# Designing a Minibinder for a C-Type Lectin Domain

The target is a C-type lectin domain-containing protein from Bifurcata.

Target sequence: MMGRVAYFSLCLFDILLFSTFPEAEASICARNWLQNQRNCSAYFDTKMTWHQAEIECQSYGRGAHLASILSEAEANLLAHHISSHQQIPNNVWIGLHDPRGNRRWRWSDESVYNFQAWNQSQPNISRRSKYCVELLLSTGFKKWKNALCRKPNTYICKYQL

Starting minibinder: SAREELESIKERLENQLEFLLDSLERDRDLLADVEDIRREAEEFLRELRRMDPDDLDEARRRYDAIKAEILELFDEYFENRDERDERRDR

A model of the two together, with the target as the first chain:
Amino acid sequence: MMGRVAYFSLCLFDILLFSTFPEAEASICARNWLQNQRNCSAYFDTKMTWHQAEIECQSYGRGAHLASILSEAEANLLAHHISSHQQIPNNVWIGLHDPRGNRRWRWSDESVYNFQAWNQSQPNISRRSKYCVELLLSTGFKKWKNALCRKPNTYICKYQL
Amino acid sequence: SAREELESIKERLENQLEFLLDSLERDRDLLADVEDIRREAEEFLRELRRMDPDDLDEARRRYDAIKAEILELFDEYFENRDERDERRDR
């Protein structure tokens, strides 16, 4: 009697159910990271040199780097996020740097450098030593200044889903 | 899971090693130190493929040690670079 029950035709329906599980779970940011579309960002209130901060961002996994800023909308979101989480006032490292010292700015996450938000009279290229880029507290973290890479700053990391 | 963390350690170290090599590959003063770290990291990455979940604490300790070596070498590189650039700019 049990073998006649058609309730075991569920295998066909189970095939349809398996096809309805997309990769949606992989589309969310880690706990406590700010999500903006497919970008995940986190501010860290610990002072480091630029290269220490880059290595630390990479240590969070998921291909994280010091944050790139690729649009005005993203700049505003990150500035607000930093302002909400910073406890002791400080400038903030982002992923922009001049790794060859040739005045060609590059994002450490290899994003295309098209968007710019340099503060007035920046970048200062009259000397060769300021190869790393920080967000200025005095501008609400909306404008950029180049600085010595060994300067200790807090930092913001970013990865993409 | 411990297996996922072992894979994360592998990915993180691979990225950090690539960053070290791309940044310092042309520095003649540090060439031997860069090569030493590269060999150590690549050996650990080979061993990591054979580690199981019970090895996770050892994997973390070895990863932290190599990361610390990478950070120390970056500190030395940029101290030397800043001194050289200051002399040139005078």

All structures and binding outcomes here are computed predictions, not experimental measurements.

## Step 1: D22E

Binder Asp22, in helix 1, has no steady contact with the target. The D22E variant is predicted to bind about as tightly as the starting design, which is retained. Glu22 also makes no lasting contact, which probably explains why the extra length matters little.

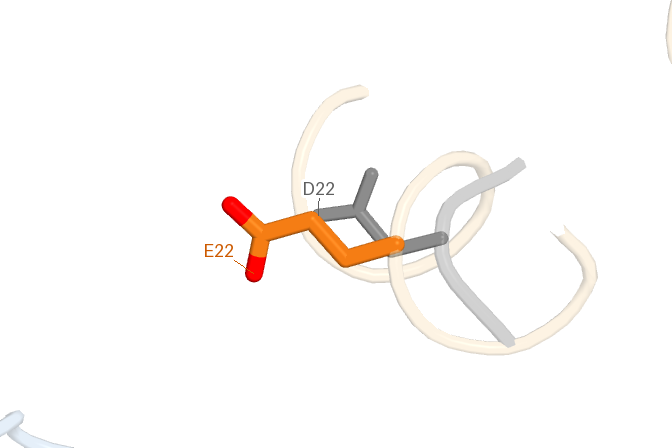
D22E, with no target residue near enough to draw; close-ups show old side chains in gray, new ones in orange and target residues in blue. These views use one predicted model apiece and draw its polar contacts as dashes; the text counts only contacts that most of the models share.

## Step 2: I70D+F78Y

In binder helix 3, Ile70 grazes target Ile55, while Phe78 rests against target His51 and Arg150. With I70D+F78Y, the predicted association is far weaker than in the starting design. No reliable bound arrangement emerges. Either a charge beside Ile55 or the added hydroxyl could be responsible.

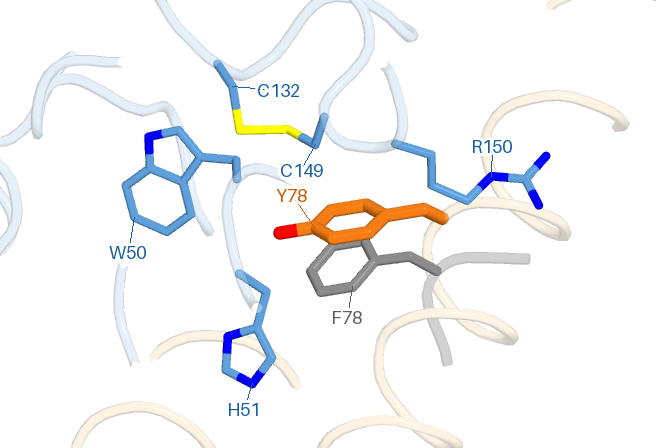
F78Y with target Trp50, His51, Cys132, Cys149 and Arg150.

## Step 3: Q16K+R26Y

Binder Gln16, in helix 1, lies against target Ile55 and Gln58 and hydrogen-bonds to the Ile55 backbone, Ser59 and, through its own backbone, Gln58. Binder Arg26, in a loop, sits near the like-charged target Arg100.

Versus the starting design, Q16K+R26Y is predicted to bind far worse, and its placement is uncertain. Lysine cannot both donate and accept hydrogen bonds as glutamine does, although Tyr26 may share the blame.

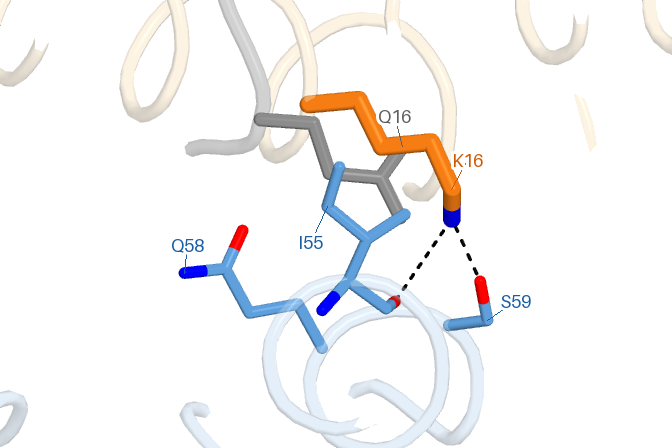
Q16K with target Ile55, Gln58 and Ser59.

## Step 4: R12Y

Binder Arg12, in helix 1, hydrogen-bonds to the backbone of target Ser59 and leans on Ser59 and Gly61. The binder with R12Y is expected to bind far less avidly than the starting design. Tyr12 keeps those contacts and adds packing on target Tyr60, so the contacts do not explain the loss.

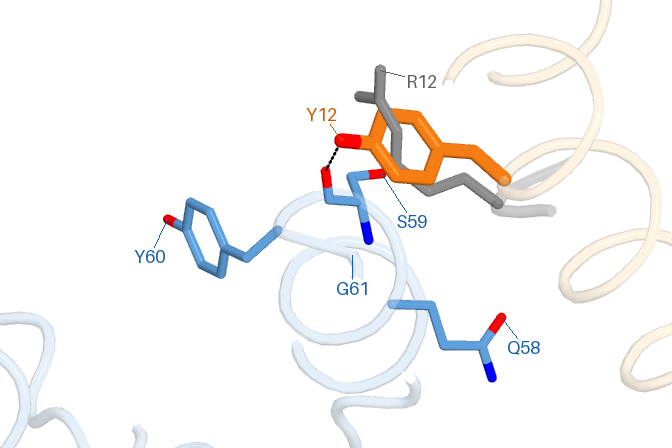
R12Y with target Gln58, Ser59, Tyr60 and Gly61.

## Step 5: Q16N

This replacement shortens binder Gln16, which reaches target Ile55, Gln58 and Ser59, while keeping its amide. Predicted affinity turns out far lower than that of the starting design. Asn16 still touches Ile55 and bonds to Gln58, but loses the hydrogen bonds to Ser59 and the Ile55 backbone. The amide apparently needs glutamine's reach.

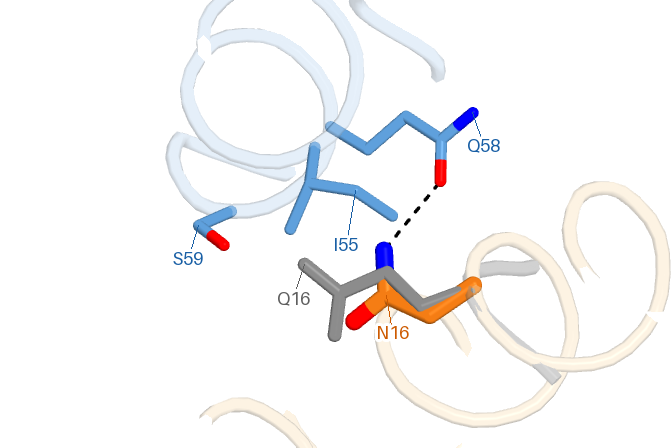
Q16N with target Ile55, Gln58 and Ser59.

## Step 6: Q16S+D89S

Binder Gln16 is replaced again, along with Asp89, which hydrogen-bonds from the end of helix 3 to the backbone of target Arg128. Q16S+D89S is predicted to reduce affinity greatly relative to the starting design, and yields no dependable model of the complex. Serine's short reach fits the previous step, but the effect of D89S cannot be separated.

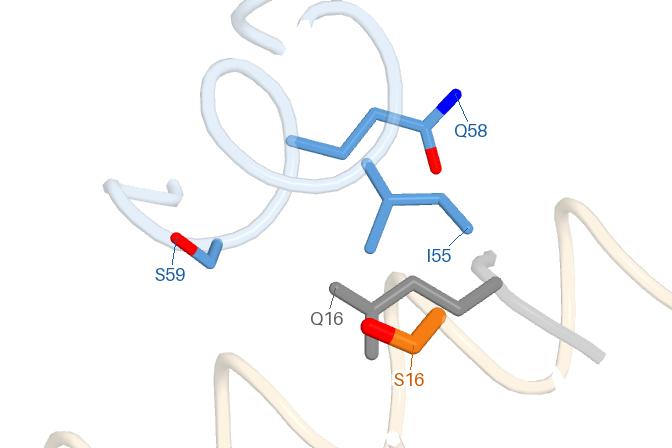
Q16S with target Ile55, Gln58 and Ser59.

## Step 7: D82I

Binder Asp82, in helix 3, forms a salt bridge with target Arg150. The D82I variant is predicted to bind far less tightly than the starting design. Ile82 merely packs against Arg150, which now pairs with binder Asp75 and Glu79. Those bridges seem unable to substitute for an acid at position 82.

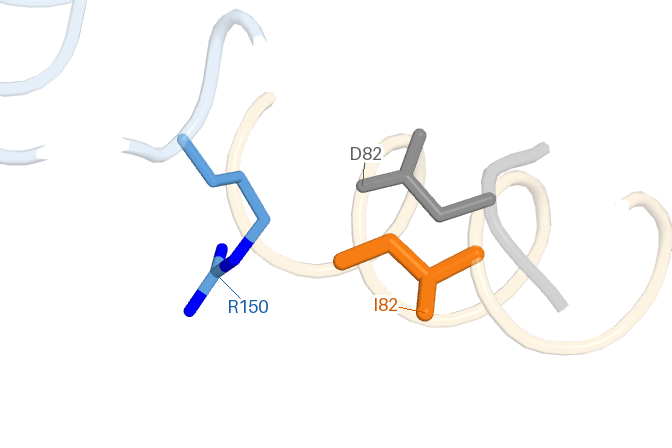
D82I with target Arg150.

## Step 8: D85G

Binder Asp85, in helix 3, touches and hydrogen-bonds to target Tyr131. With D85G, the modelled association is weaker than in the starting design. Gly85 makes no steady contact, and binder Arg88 leaves target Arg128. The lost hydrogen bond and glycine's tendency to loosen helices are both plausible causes.

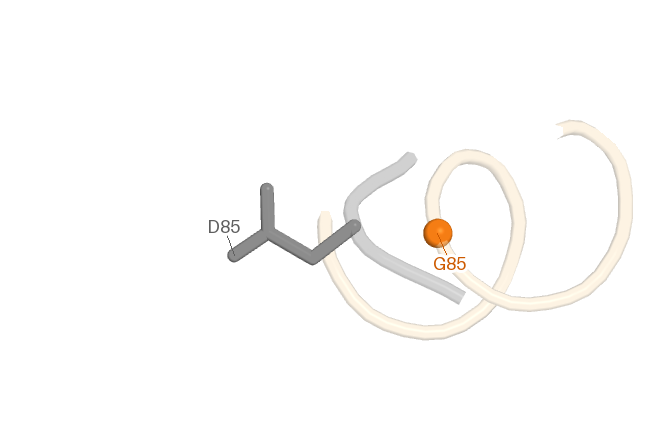
D85G, with the old binder overlaid on the new pose and no target residue near enough to draw.

## Step 9: E11T+K67F

Binder Glu11, in helix 1, has no steady target partner. Binder Lys67, in helix 3, lies on target Ile55, forms a salt bridge with Glu56 and hydrogen-bonds to Ser59.

Versus the starting design, E11T+K67F is predicted to bind far worse, with no trustworthy placement. Phenylalanine can make neither polar interaction, so K67F is the likelier cause, though it is not tested alone.

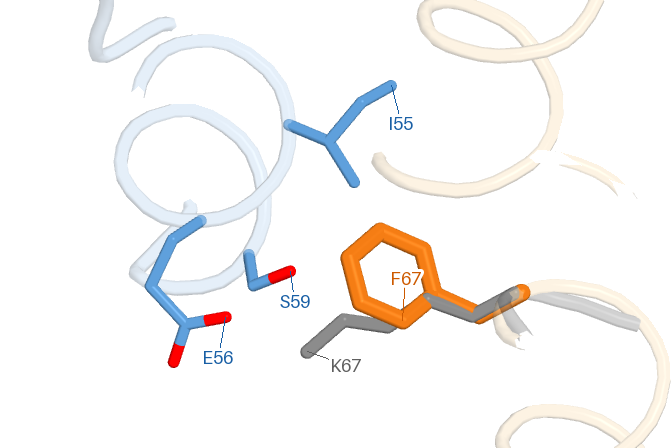
K67F overlaid on the earlier design's pose, with target Ile55, Glu56 and Ser59.

## Step 10: L71K

Binder Leu71, in helix 3, sits against target Gln52 and Ile55. The binder with L71K is expected to bind more avidly than the starting design and becomes the best design so far.

Lys71 keeps the Ile55 contact and adds a salt bridge to target Glu56. Binder Ile70 also settles onto Ile55, while binder Gln16, Tyr63 and Lys67 lose their hydrogen bonds to target Ser59. Lysine probably suits this site because its hydrocarbon stem covers a nonpolar residue while its charged tip reaches the neighboring acid.

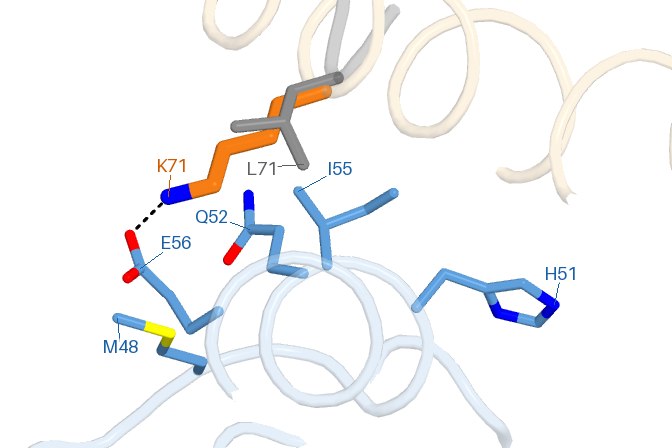
L71K with target His51, Gln52, Ile55 and Glu56.

## Step 11: F19M+D22E

Binder Phe19, in helix 1, nestles against target Trp50, His51, Glu54 and Ile55, while binder Asp22 has no steady partner. Predicted affinity following F19M+D22E is far below that of the best design so far, and the bound arrangement is unresolved. Since D22E alone changed little earlier, suspicion falls on flexible methionine replacing a broad, rigid ring.

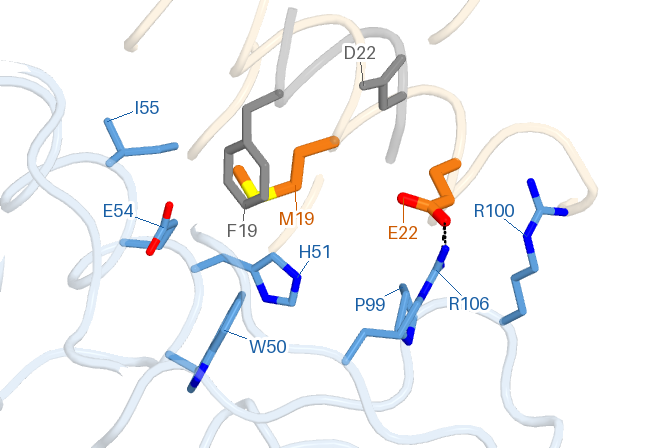
F19M+D22E with nearby target residues, including Trp50, His51, Glu54, Ile55 and Arg100.

## Step 12: N15H+I70Y

Binder Asn15, in helix 1, only brushes target Gln58, and binder Ile70 now rests on target Ile55. N15H+I70Y is predicted to reduce affinity greatly relative to the best design so far.

His15 packs on target Gln58 and His65 and hydrogen-bonds to the latter. However, Tyr70 scarcely reaches Ile55, and binder Gln16 loses its Ile55 packing and its backbone bond to Gln58. Either replacement may have disturbed contacts worth more than those gained.

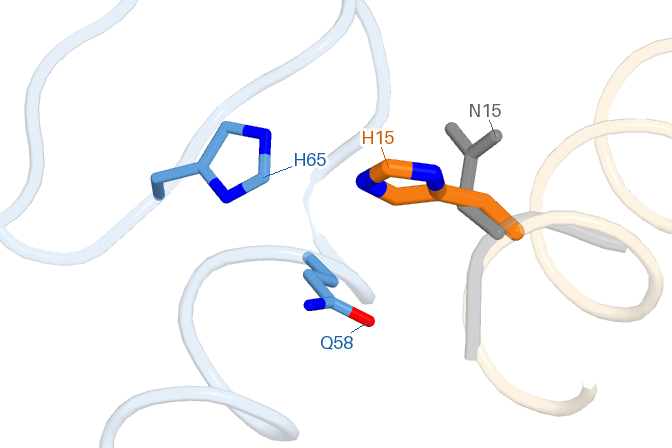
N15H with target Gln58 and His65.

## Step 13: R81Q+D82E

In binder helix 3, Arg81 leans on target Tyr131, and Asp82 packs and forms a salt bridge with target Arg150. The R81Q+D82E variant is predicted to bind more tightly than the best design so far, and both replacements are carried forward.

Glu82 keeps the bridge and also reaches the Arg150 backbone and target Leu148. Gln81 just skims target Ser129, and binder Asp75 switches from target Gln52 to Arg150. A longer acid and less positive charge near the target's arginine-rich loops could both help.

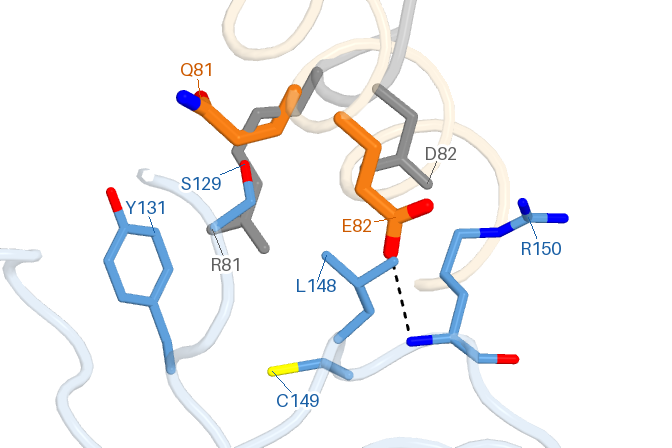
R81Q+D82E with target Ser129, Tyr131, Leu148, Cys149 and Arg150.

## Step 14: F19G+D75E

Binder Phe19 covers the target patch around Trp50 and Ile55, and binder Asp75, in helix 3, pairs with target Arg150. With F19G+D75E, the predicted association is far weaker than in the best design so far, and no credible complex emerges. Removing the ring probably leaves the patch uncovered, although D75E may contribute.

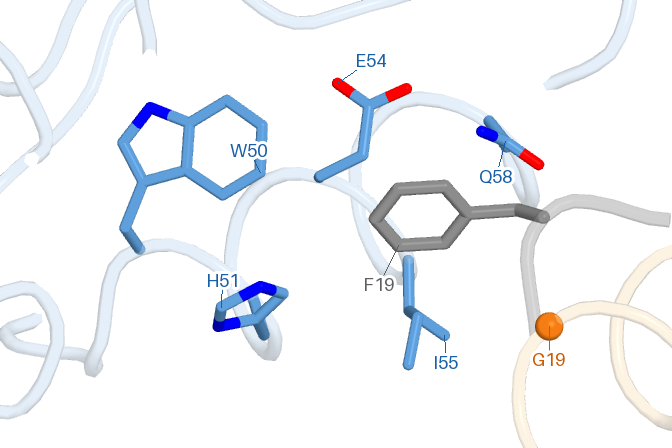
F19G with target Trp50, His51, Glu54, Ile55 and Gln58.

## Step 15: F78L+E79R

Binder Phe78 contacts target His51 and Arg150, and neighboring Glu79 also lies against Arg150. Versus the best design so far, F78L+E79R is predicted to bind better, and both replacements are kept.

Leu78 preserves the packing and extends it to target Cys149. Arg79 has no steady target contact, and binder Asp75 returns from Arg150 to a hydrogen bond with target Gln52. Leucine may fit more snugly, but neither replacement can be credited alone.

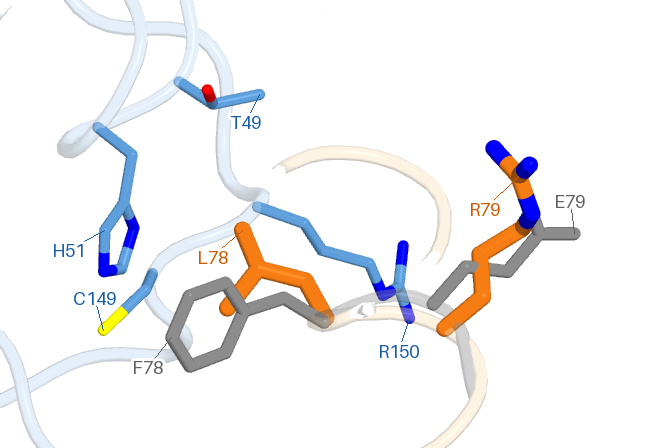
F78L+E79R with target Thr49, His51, Cys149 and Arg150.

## Step 16: K67E+D85F

Binder Lys67 touches target Ile55 and pairs with Glu56. Binder Asp85 now packs on target Arg128 and Ser129 and hydrogen-bonds to Ser129 and Tyr131. The binder with K67E+D85F is expected to bind less avidly than the best design so far, so both replacements are dropped.

Glu67 puts a negative charge beside Glu56, and Phe85 keeps the packing but loses the hydrogen bonds. Either could account for the decline.

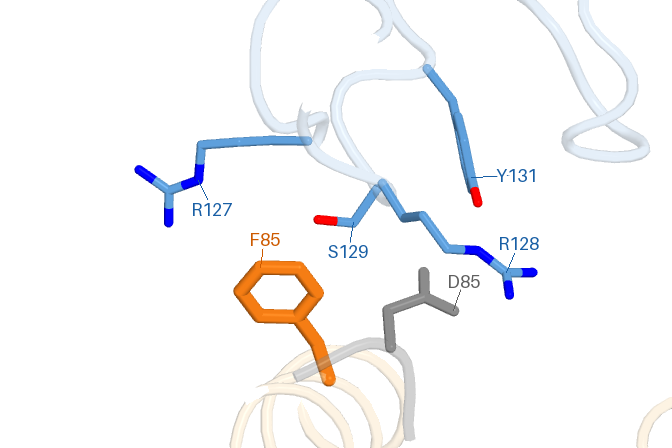
D85F with target Arg127, Arg128, Ser129 and Tyr131.

## The final design

The best design overall carries L71K+F78L+E79R+R81Q+D82E. It is predicted to bind far better than the starting design, with a confidently modelled interface.

Final sequence: SAREELESIKERLENQLEFLLDSLERDRDLLADVEDIRREAEEFLRELRRMDPDDLDEARRRYDAIKAEIKELFDEYLRNQEERDERRDR

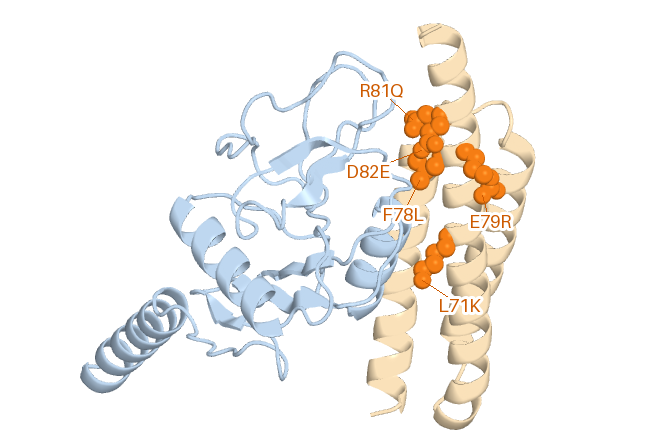
The final complex, with the target in pale blue, the binder in pale orange and the changed side chains as orange spheres.

## What this target wants from a binder

Along the target helix bearing His51 and Ile55, the predictions favor nonpolar cover from binder Phe19, Ile70, Phe74 and Leu78, with lysines at binder positions 67 and 71 to meet target Glu56. They also favor binder Gln16, long enough to bond to the target Ile55 backbone, and binder Arg12 beside target Ser59.

At the target's loops, they favor binder acids: glutamate at 82 for Arg150, aspartate at 85 for Ser129 and Tyr131, and aspartate at 89 for Arg128.

Single replacements argue against tyrosine at binder position 12, a shorter amide at 16, isoleucine at 82 and glycine at 85. Paired replacements suggest, less firmly, avoiding loss of the ring at 19, loss of the positive charge at 67, and aspartate or tyrosine at 70.